# Fitting a minibinder to the strands of a head decoration protein

A tryptophan sits on a beta strand of this Chloroflexota head decoration protein, offering a binder its broad indole ring among tyrosines, phenylalanines and valines. We follow a 91-residue minibinder against this surface, comparing each mutant with the running best. All structures and binding effects here, however plausible, come from computation and not from measurement.

Target sequence: MMQQEANGVKWMYGQVAVAAADDTDSDGAALDMQDYDGAFFVVPIEDSVATGVATLTAKQCDTSGGIYAALSGAVATATSATNDDLNTKLLIVDVYRPQERYLKANVKSVTANIAFGTLYQFAYKGRKSPVAQIAAEVAQLTCVASPAEA

Starting binder: SFRDYSIEEFAFNVVAAHDIGKEAGLSHDDQIELVRIVMGDFVEKGIKFEPLRSEEDRREFIRRIREALAEYAKEDPELARRLRERIDRLQ

Predicted complex (target, then binder):
Amino acid sequence: MMQQEANGVKWMYGQVAVAAADDTDSDGAALDMQDYDGAFFVVPIEDSVATGVATLTAKQCDTSGGIYAALSGAVATATSATNDDLNTKLLIVDVYRPQERYLKANVKSVTANIAFGTLYQFAYKGRKSPVAQIAAEVAQLTCVASPAEA
Amino acid sequence: SFRDYSIEEFAFNVVAAHDIGKEAGLSHDDQIELVRIVMGDFVEKGIKFEPLRSEEDRREFIRRIREALAEYAKEDPELARRLRERIDRLQ
Repeated sequence: MMQQEANGVKWMYGQVAVAAADDTDSDGAALDMQDYDGAFFVVPIEDSVATGVATLTAKQCDTSGGIYAALSGAVATATSATNDDLNTKLLIVDVYRPQERYLKANVKSVTANIAFGTLYQFAYKGRKSPVAQIAAEVAQLTCVASPAEA
Repeated sequence: SFRDYSIEEFAFNVVAAHDIGKEAGLSHDDQIELVRIVMGDFVEKGIKFEPLRSEEDRREFIRRIREALAEYAKEDPELARRLRERIDRLQ
């Protein structure tokens, strides 16, 4: 995956869109956190079926190709109440100062079909504060600092 | 400056720029280059779009993309021209 830097942010695609399914469990690309202070992961929900649960999580490892461990609290989840109610909404997870060198996002669906758009991932320098008000276009934003492994 | 964006403001603008590049038929690598060029320009100038909810908002966003590419042509005219040709085909 090609990495790009601009103004203290490293850009990286994590994963192409994932077709609708009720049992998605898919890891994105490893994100190297060397020389960066935090990272955030963004995934749009492209289609939701009532009762479907869409989850974005972050996990870490000390090697790029190792077995990644989930990070406690680094989870953004949305449950569809009616068909299409989550369409175009974002799940966002921010991890400030992870304890291991590599981060990876995971997208998961259960119960009913969820289609995910492209997973975006960014490493940044400095600190981003949580927003005071979540915009209507964001299904959930979760921010954690130096989380323990789950 | 990136510091002036909330996480969700930055995310909306990145997703919008990427989707425009995808709609324009850019290769994956050129979609990444477009996002880098556009968001670099926006961050430098303090430009932030709200989620694009109308055709007018989308046309203004595309206009700003063209401006970013015109400025970037001073750095790499071949890449800027390649990206601009596809962007100019959008409705």

In the starting model, the binder's first helix lies across the target's strands, from Phe40 to Tyr120. Its second helix covers the target's Trp11 and Tyr13, and its N-terminal loop runs beside the target's Lys128. Every change below is made in the binder.

## The ends of the first helix

With E8Y+I32Y, the modelled interface deteriorates sharply. In the starting design, binder Glu8 rests against target Val131 and Val138, and binder Ile32 against target Tyr13. The mutant has no reliable placement on the target. Either new ring might crowd its site, but the pair does not tell us which.

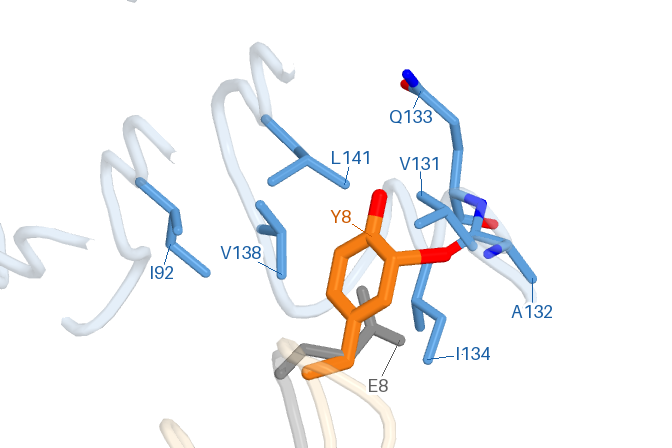
E8Y near target Val131, Ile134 and Val138, with the old side chain gray, the new one orange and target residues blue. These views use one predicted model apiece and draw its polar contacts as dashes; the description keeps to bonds found in a majority of the models.

H18F+E33D underperforms badly in silico. Binder His18 hydrogen-bonds to target Tyr13 and Tyr120 and lies against Thr118, whereas binder Glu33 has no lasting contact. Phenylalanine cannot form those side-chain hydrogen bonds, which may explain why no convincing complex emerges.

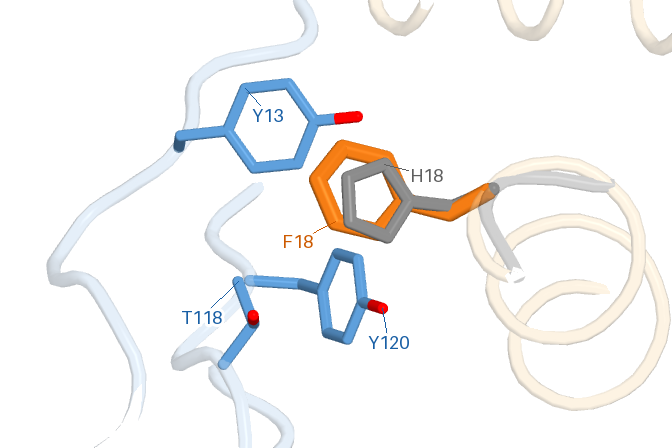
H18F, overlaid on the earlier pose, with target Tyr13, Thr118 and Tyr120.

F2E+H18Y also brings a large predicted decline. Binder Phe2 normally nestles against target Val9, Tyr124 and Lys128, and glutamate puts a charge in that largely nonpolar spot. Tyrosine at binder position 18 can hydrogen-bond, but its hydroxyl reaches well beyond histidine's nitrogens. Either could account for the uncertain docking.

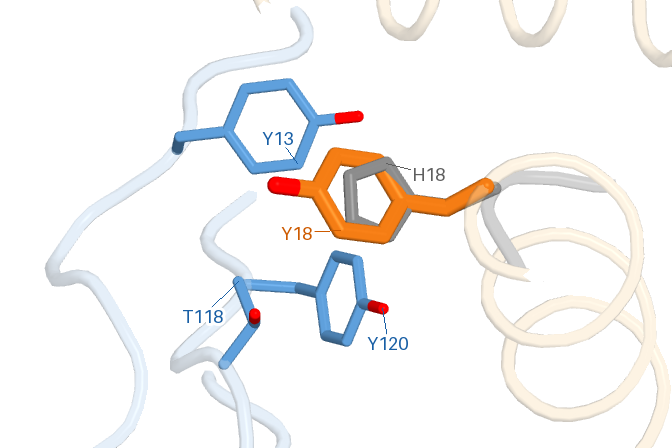
H18Y, overlaid on the earlier pose, beside target Tyr13, Thr118 and Tyr120.

The modelled interface deteriorates with F2L+V15T, though less severely. Leucine offers the target's Val9 and Tyr124 a smaller surface, while threonine brings a hydroxyl to where binder Val15 touches target Tyr120. The mutant's position is too uncertain to read new contacts.

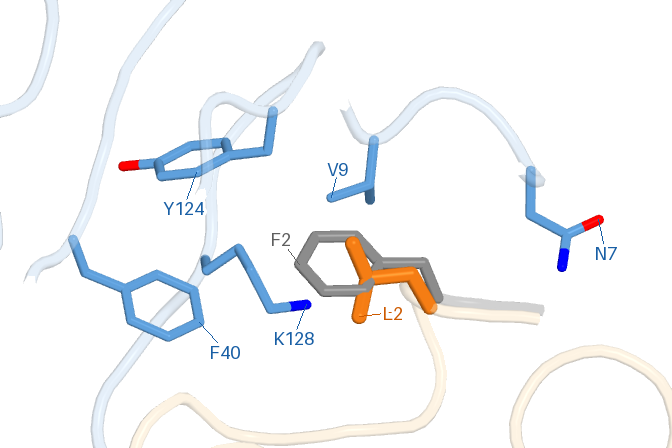
F2L among target Val9, Phe40, Tyr124 and Lys128.

H18W+E33I falls far below the running best in silico. Tryptophan is much larger than the binder histidine that fits among target Tyr13, Thr118 and Tyr120, and again no dependable pose results. Every larger ring tried at position 18 has fared poorly, suggesting limited room, although each came with a second change.

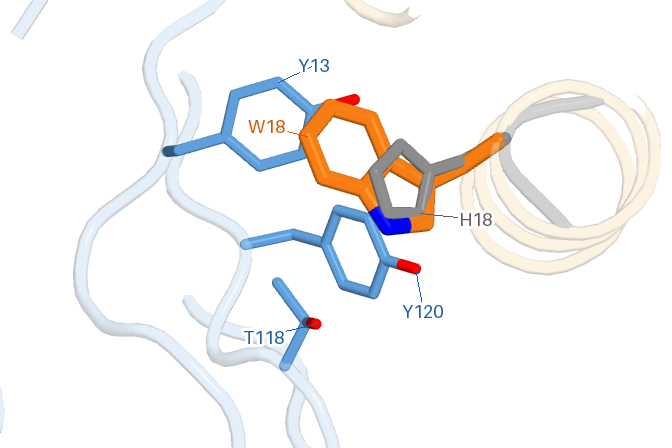
H18W, overlaid on the earlier pose, against target Tyr13, Thr118 and Tyr120.

## The N-terminal loop

F2L+R3A leaves the modelled interface about level. Binder Leu2 keeps the contact with target Val9 and the backbone hydrogen bond to Lys128, but gives up packing on Tyr124 and Lys128. Binder residue 3 only grazes Lys128 as either arginine or alanine. Elsewhere, binder Ile32 gains target Trp11 as Phe10 and Met39 lose it, and binder His18 stops packing on target Tyr13.

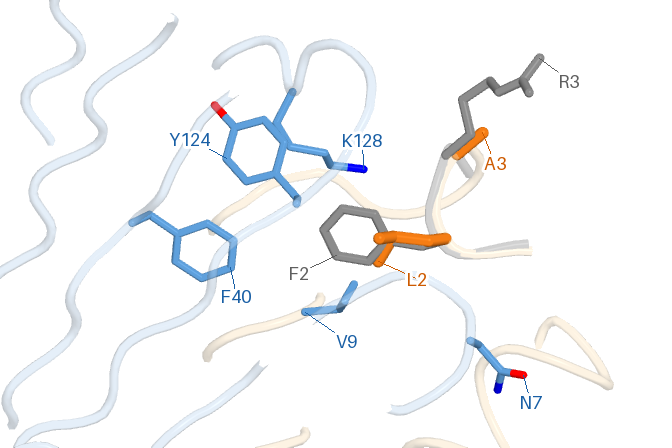
F2L and R3A near target Val9, Tyr124 and Lys128.

F2L+I32V likewise performs much like the running best in silico. Binder Leu2 touches target Asn7 and Val9 and retains its backbone bond to Lys128. The shorter Val32 merely brushes target Tyr13 and Tyr120, and binder His18 again loses its packing on Tyr13. Since leucine at position 2 is tolerated in both these mutants, V15T becomes the likelier cause of the earlier F2L+V15T decline.

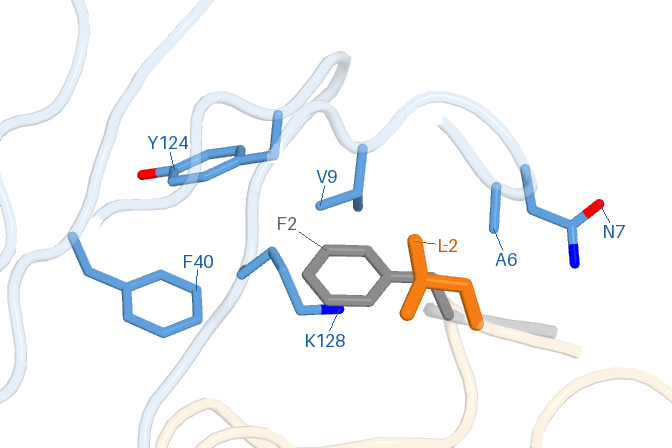
F2L beside target Asn7, Val9 and Lys128.

Y5H+E44Q underperforms in silico. The backbone hydrogen bonds from binder residues 5 and 2 to target Lys128 both disappear, and binder Phe10 and Met39 lose target Trp11. Binder residue 44 hardly reaches target Asn7 before or after. A side chain can influence where its backbone lies, so His5 may unsettle the loop. The design is not kept, and the starting sequence remains the running best.

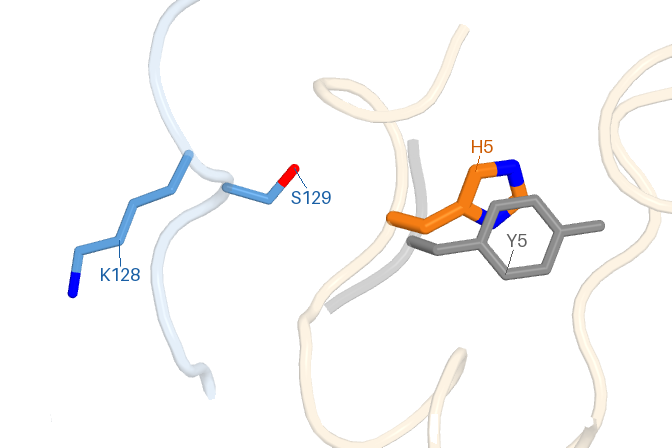
Y5H next to target Lys128 and Ser129.

## The two helices across the strands

With H18Q+L26M, the modelled interface improves greatly. Binder Gln18 keeps the hydrogen bond and packing with target Tyr120, leaves Tyr13, and now hydrogen-bonds to Thr118. Its slim, flexible side chain ends in an amide that can both donate and accept, which plausibly suits these hydroxyls.

Contacts also shift along the helix. Binder Glu8 and Phe12 gain target Ile134, and binder Val15 gains target Leu90, while Phe12 leaves the target's Leu90, Ala135 and Val138. Binder residue 26 makes no steady contact in either form, but an indirect contribution cannot be excluded. Both changes are carried into the new running best.

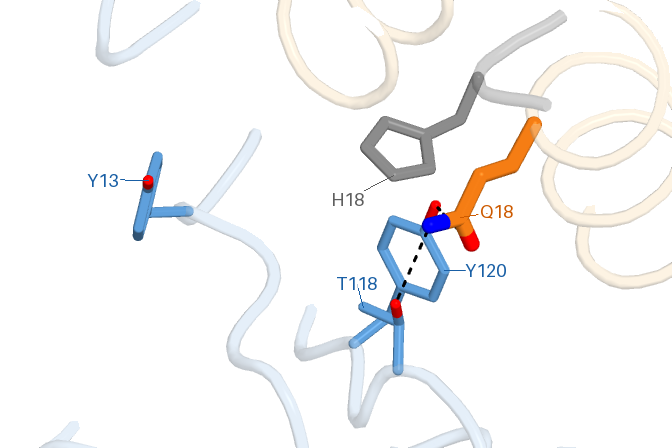
H18Q with target Tyr13, Thr118 and Tyr120.

V14I+R36T causes a steep predicted deterioration. In the running best, binder Val14 sits on target Tyr120 and Phe122, and binder Arg36 lies against target Trp11. Isoleucine may overfill the first site, and threonine may be too short for the second. With no trustworthy pose, these remain inferences.

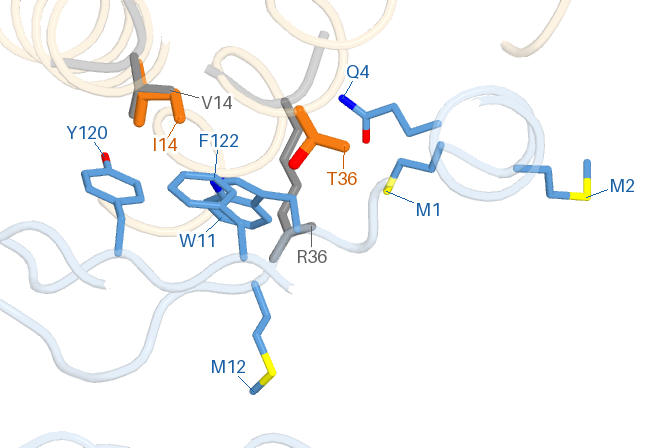
R36T and V14I around target Trp11, Tyr120 and Phe122.

E9R+V43W underperforms by a wide margin in silico. Binder Glu9, which only skims target Ile134, has its charge reversed, and binder Val43, which touches target Asn7, becomes a bulky indole. Crowding near Asn7 is conceivable, but the model settles on no clear arrangement.

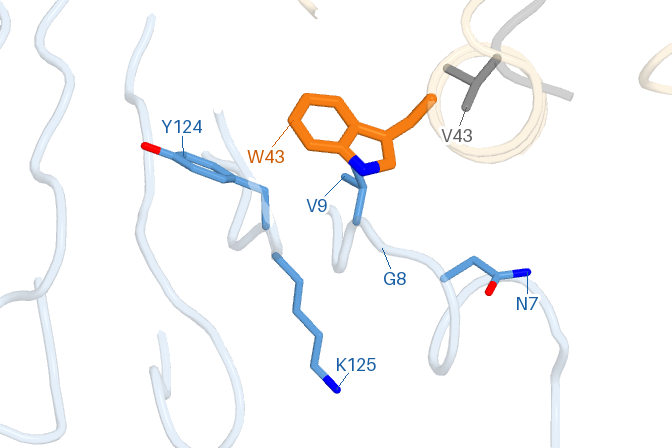
V43W near target Asn7, Val9 and Tyr124.

For E8Q+V14P, the modelled interface deteriorates drastically. Binder Glu8 now lies among target Pro130, Val131, Ile134, Val138 and Leu141, and glutamine keeps its shape without its charge. Proline removes a backbone hydrogen-bond donor from the binder's first helix, just where it meets target Tyr120 and Phe122. A distorted helix could explain the loss of a defined pose, though glutamine is not cleared.

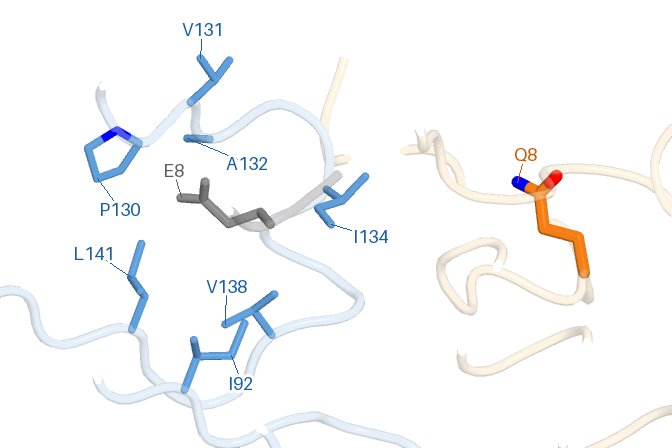
E8Q, overlaid on the earlier pose, among target Pro130, Val131, Ile134, Val138 and Leu141.

## The rim of the site

E9D+F12Y outperforms the running best in silico. Binder Tyr12 packs against target Ile134 and Glu137 just as phenylalanine did, and binder Asp9, like glutamate, scarcely meets Ile134. A hydroxyl may suit a position beside a charged residue, but no new hydrogen bond appears, and the contacts do not explain the gain. Both changes join H18Q+L26M in the running best.

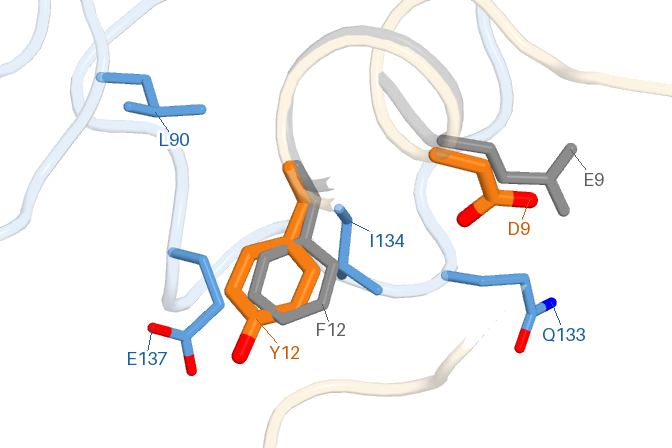
F12Y and E9D beside target Ile134 and Glu137.

E33L+R36M makes the modelled interface much poorer. Binder Met36 keeps target Trp11 and also reaches the target's Met2, Gln3 and Gln4, while Leu33 stays clear of steady contact. However, binder Val35 loses Trp11, and binder Phe2 and Tyr5 lose their backbone bonds to target Lys128. The added packing on the target's N-terminus apparently does not make up for these losses.

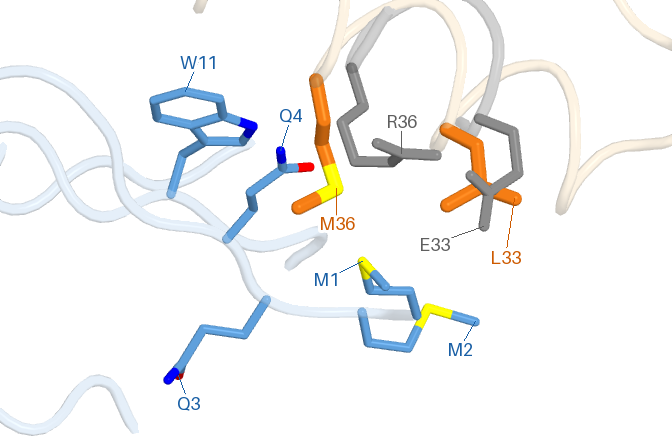
R36M and E33L with target Met2, Gln3, Gln4 and Trp11.

Q18A+H28P underperforms heavily in silico. Alanine cannot make binder Gln18's hydrogen bonds to target Thr118 and Tyr120. Proline replaces binder His28, which also bonds to Thr118 and leans on target Tyr13 and Val16. Stripping both side chains from this polar patch probably explains why the binder finds no secure position, though their shares cannot be separated.

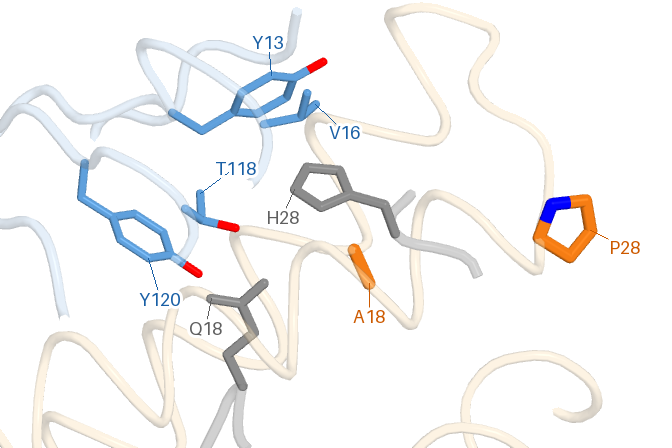
H28P and Q18A, overlaid on the earlier pose, with target Tyr13, Val16, Thr118 and Tyr120.

## Around target Val131 and Phe40

The modelled interface deteriorates markedly with E8W+P51F. In the running best, binder Glu8 combines its nonpolar contacts with a hydrogen bond to the backbone of target Val131, and binder Pro51 rests on target Ile134 and Glu137. The mutant puts large rings at both sites and cannot be placed reliably. Tyrosine, glutamine and tryptophan at position 8 have all accompanied large declines, hinting that both glutamate's shape and its carboxylate matter, though none was tested alone.

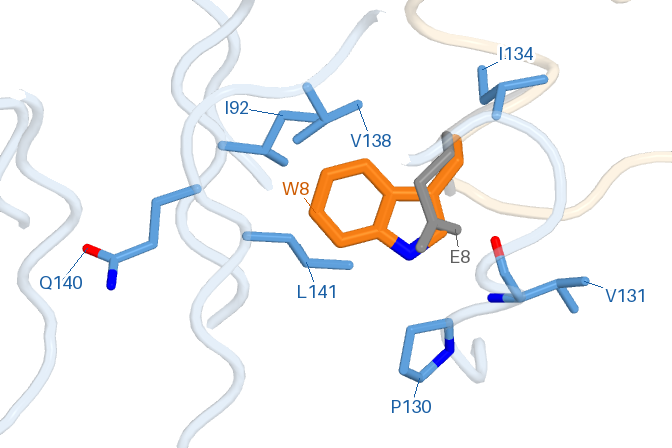
E8W, overlaid on the earlier pose, among target Pro130, Val131, Ile134, Val138 and Leu141.

F2Y+I7F performs far worse in silico. Binder Phe2 lies against target Val9, Phe40, Tyr124 and Lys128, and binder Ile7 fits among target Phe40, Ile92, Asp94 and Lys128. Enlarging both may overfill their shared site and displace the loop, but the prediction offers no firm pose to confirm this.

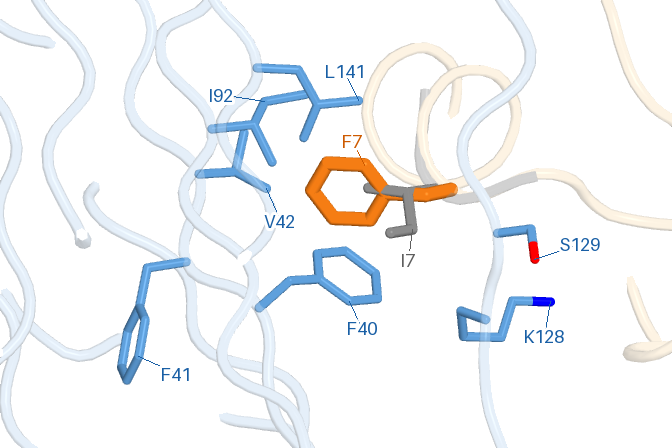
I7F, overlaid on the earlier pose, near target Phe40, Ile92 and Lys128.

## What the target asks of a binder

The best design overall carries E9D+F12Y+H18Q+L26M. It greatly outperforms the starting binder in silico, and its interface is predicted with confidence.

Its sequence: SFRDYSIEDFAYNVVAAQDIGKEAGMSHDDQIELVRIVMGDFVEKGIKFEPLRSEEDRREFIRRIREALAEYAKEDPELARRLRERIDRLQ

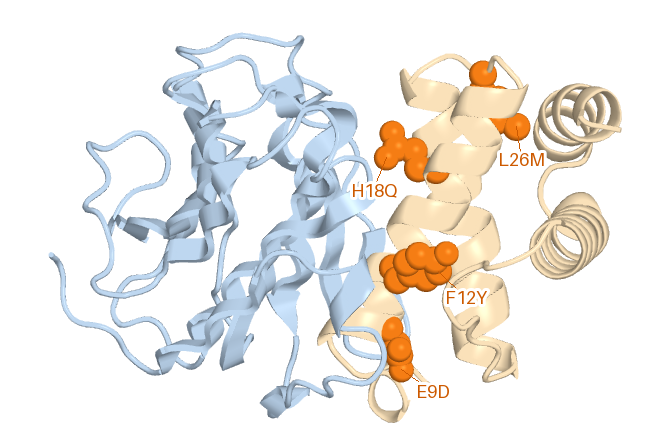
The whole final complex, with the target pale blue, the binder pale orange and side chains that differ from the start as orange spheres.

The predictions favor a nonpolar center on the target's strands. Binder Ile7, Phe10, Ala11, Val14 and Val15 cover target Phe40, Val42, Pro44, Leu90, Ile92, Tyr120 and Phe122, while binder Val35 and the long Arg36 lie on target Trp11. Binder position 2 takes a hydrophobic residue, phenylalanine or leucine, in a loop whose backbone at positions 2 and 5 bonds to target Lys128.

Around that center, the models favor well-placed polar groups. Binder Gln18 serves target Thr118 and Tyr120, with binder His28 also bonding to Thr118. Binder Glu8 bonds to the backbone of target Val131, and binder Tyr12 lies over target Ile134 and Glu137. Binder Lys22 forms a salt bridge with target Glu46, although no mutant tests it.

The predictions argue against larger rings at binder positions 7, 8, 18 and 32, against proline at 14 or 28, and against giving up the backbone bonds to target Lys128. Because every mutant pairs two changes, these preferences for individual positions remain inferences.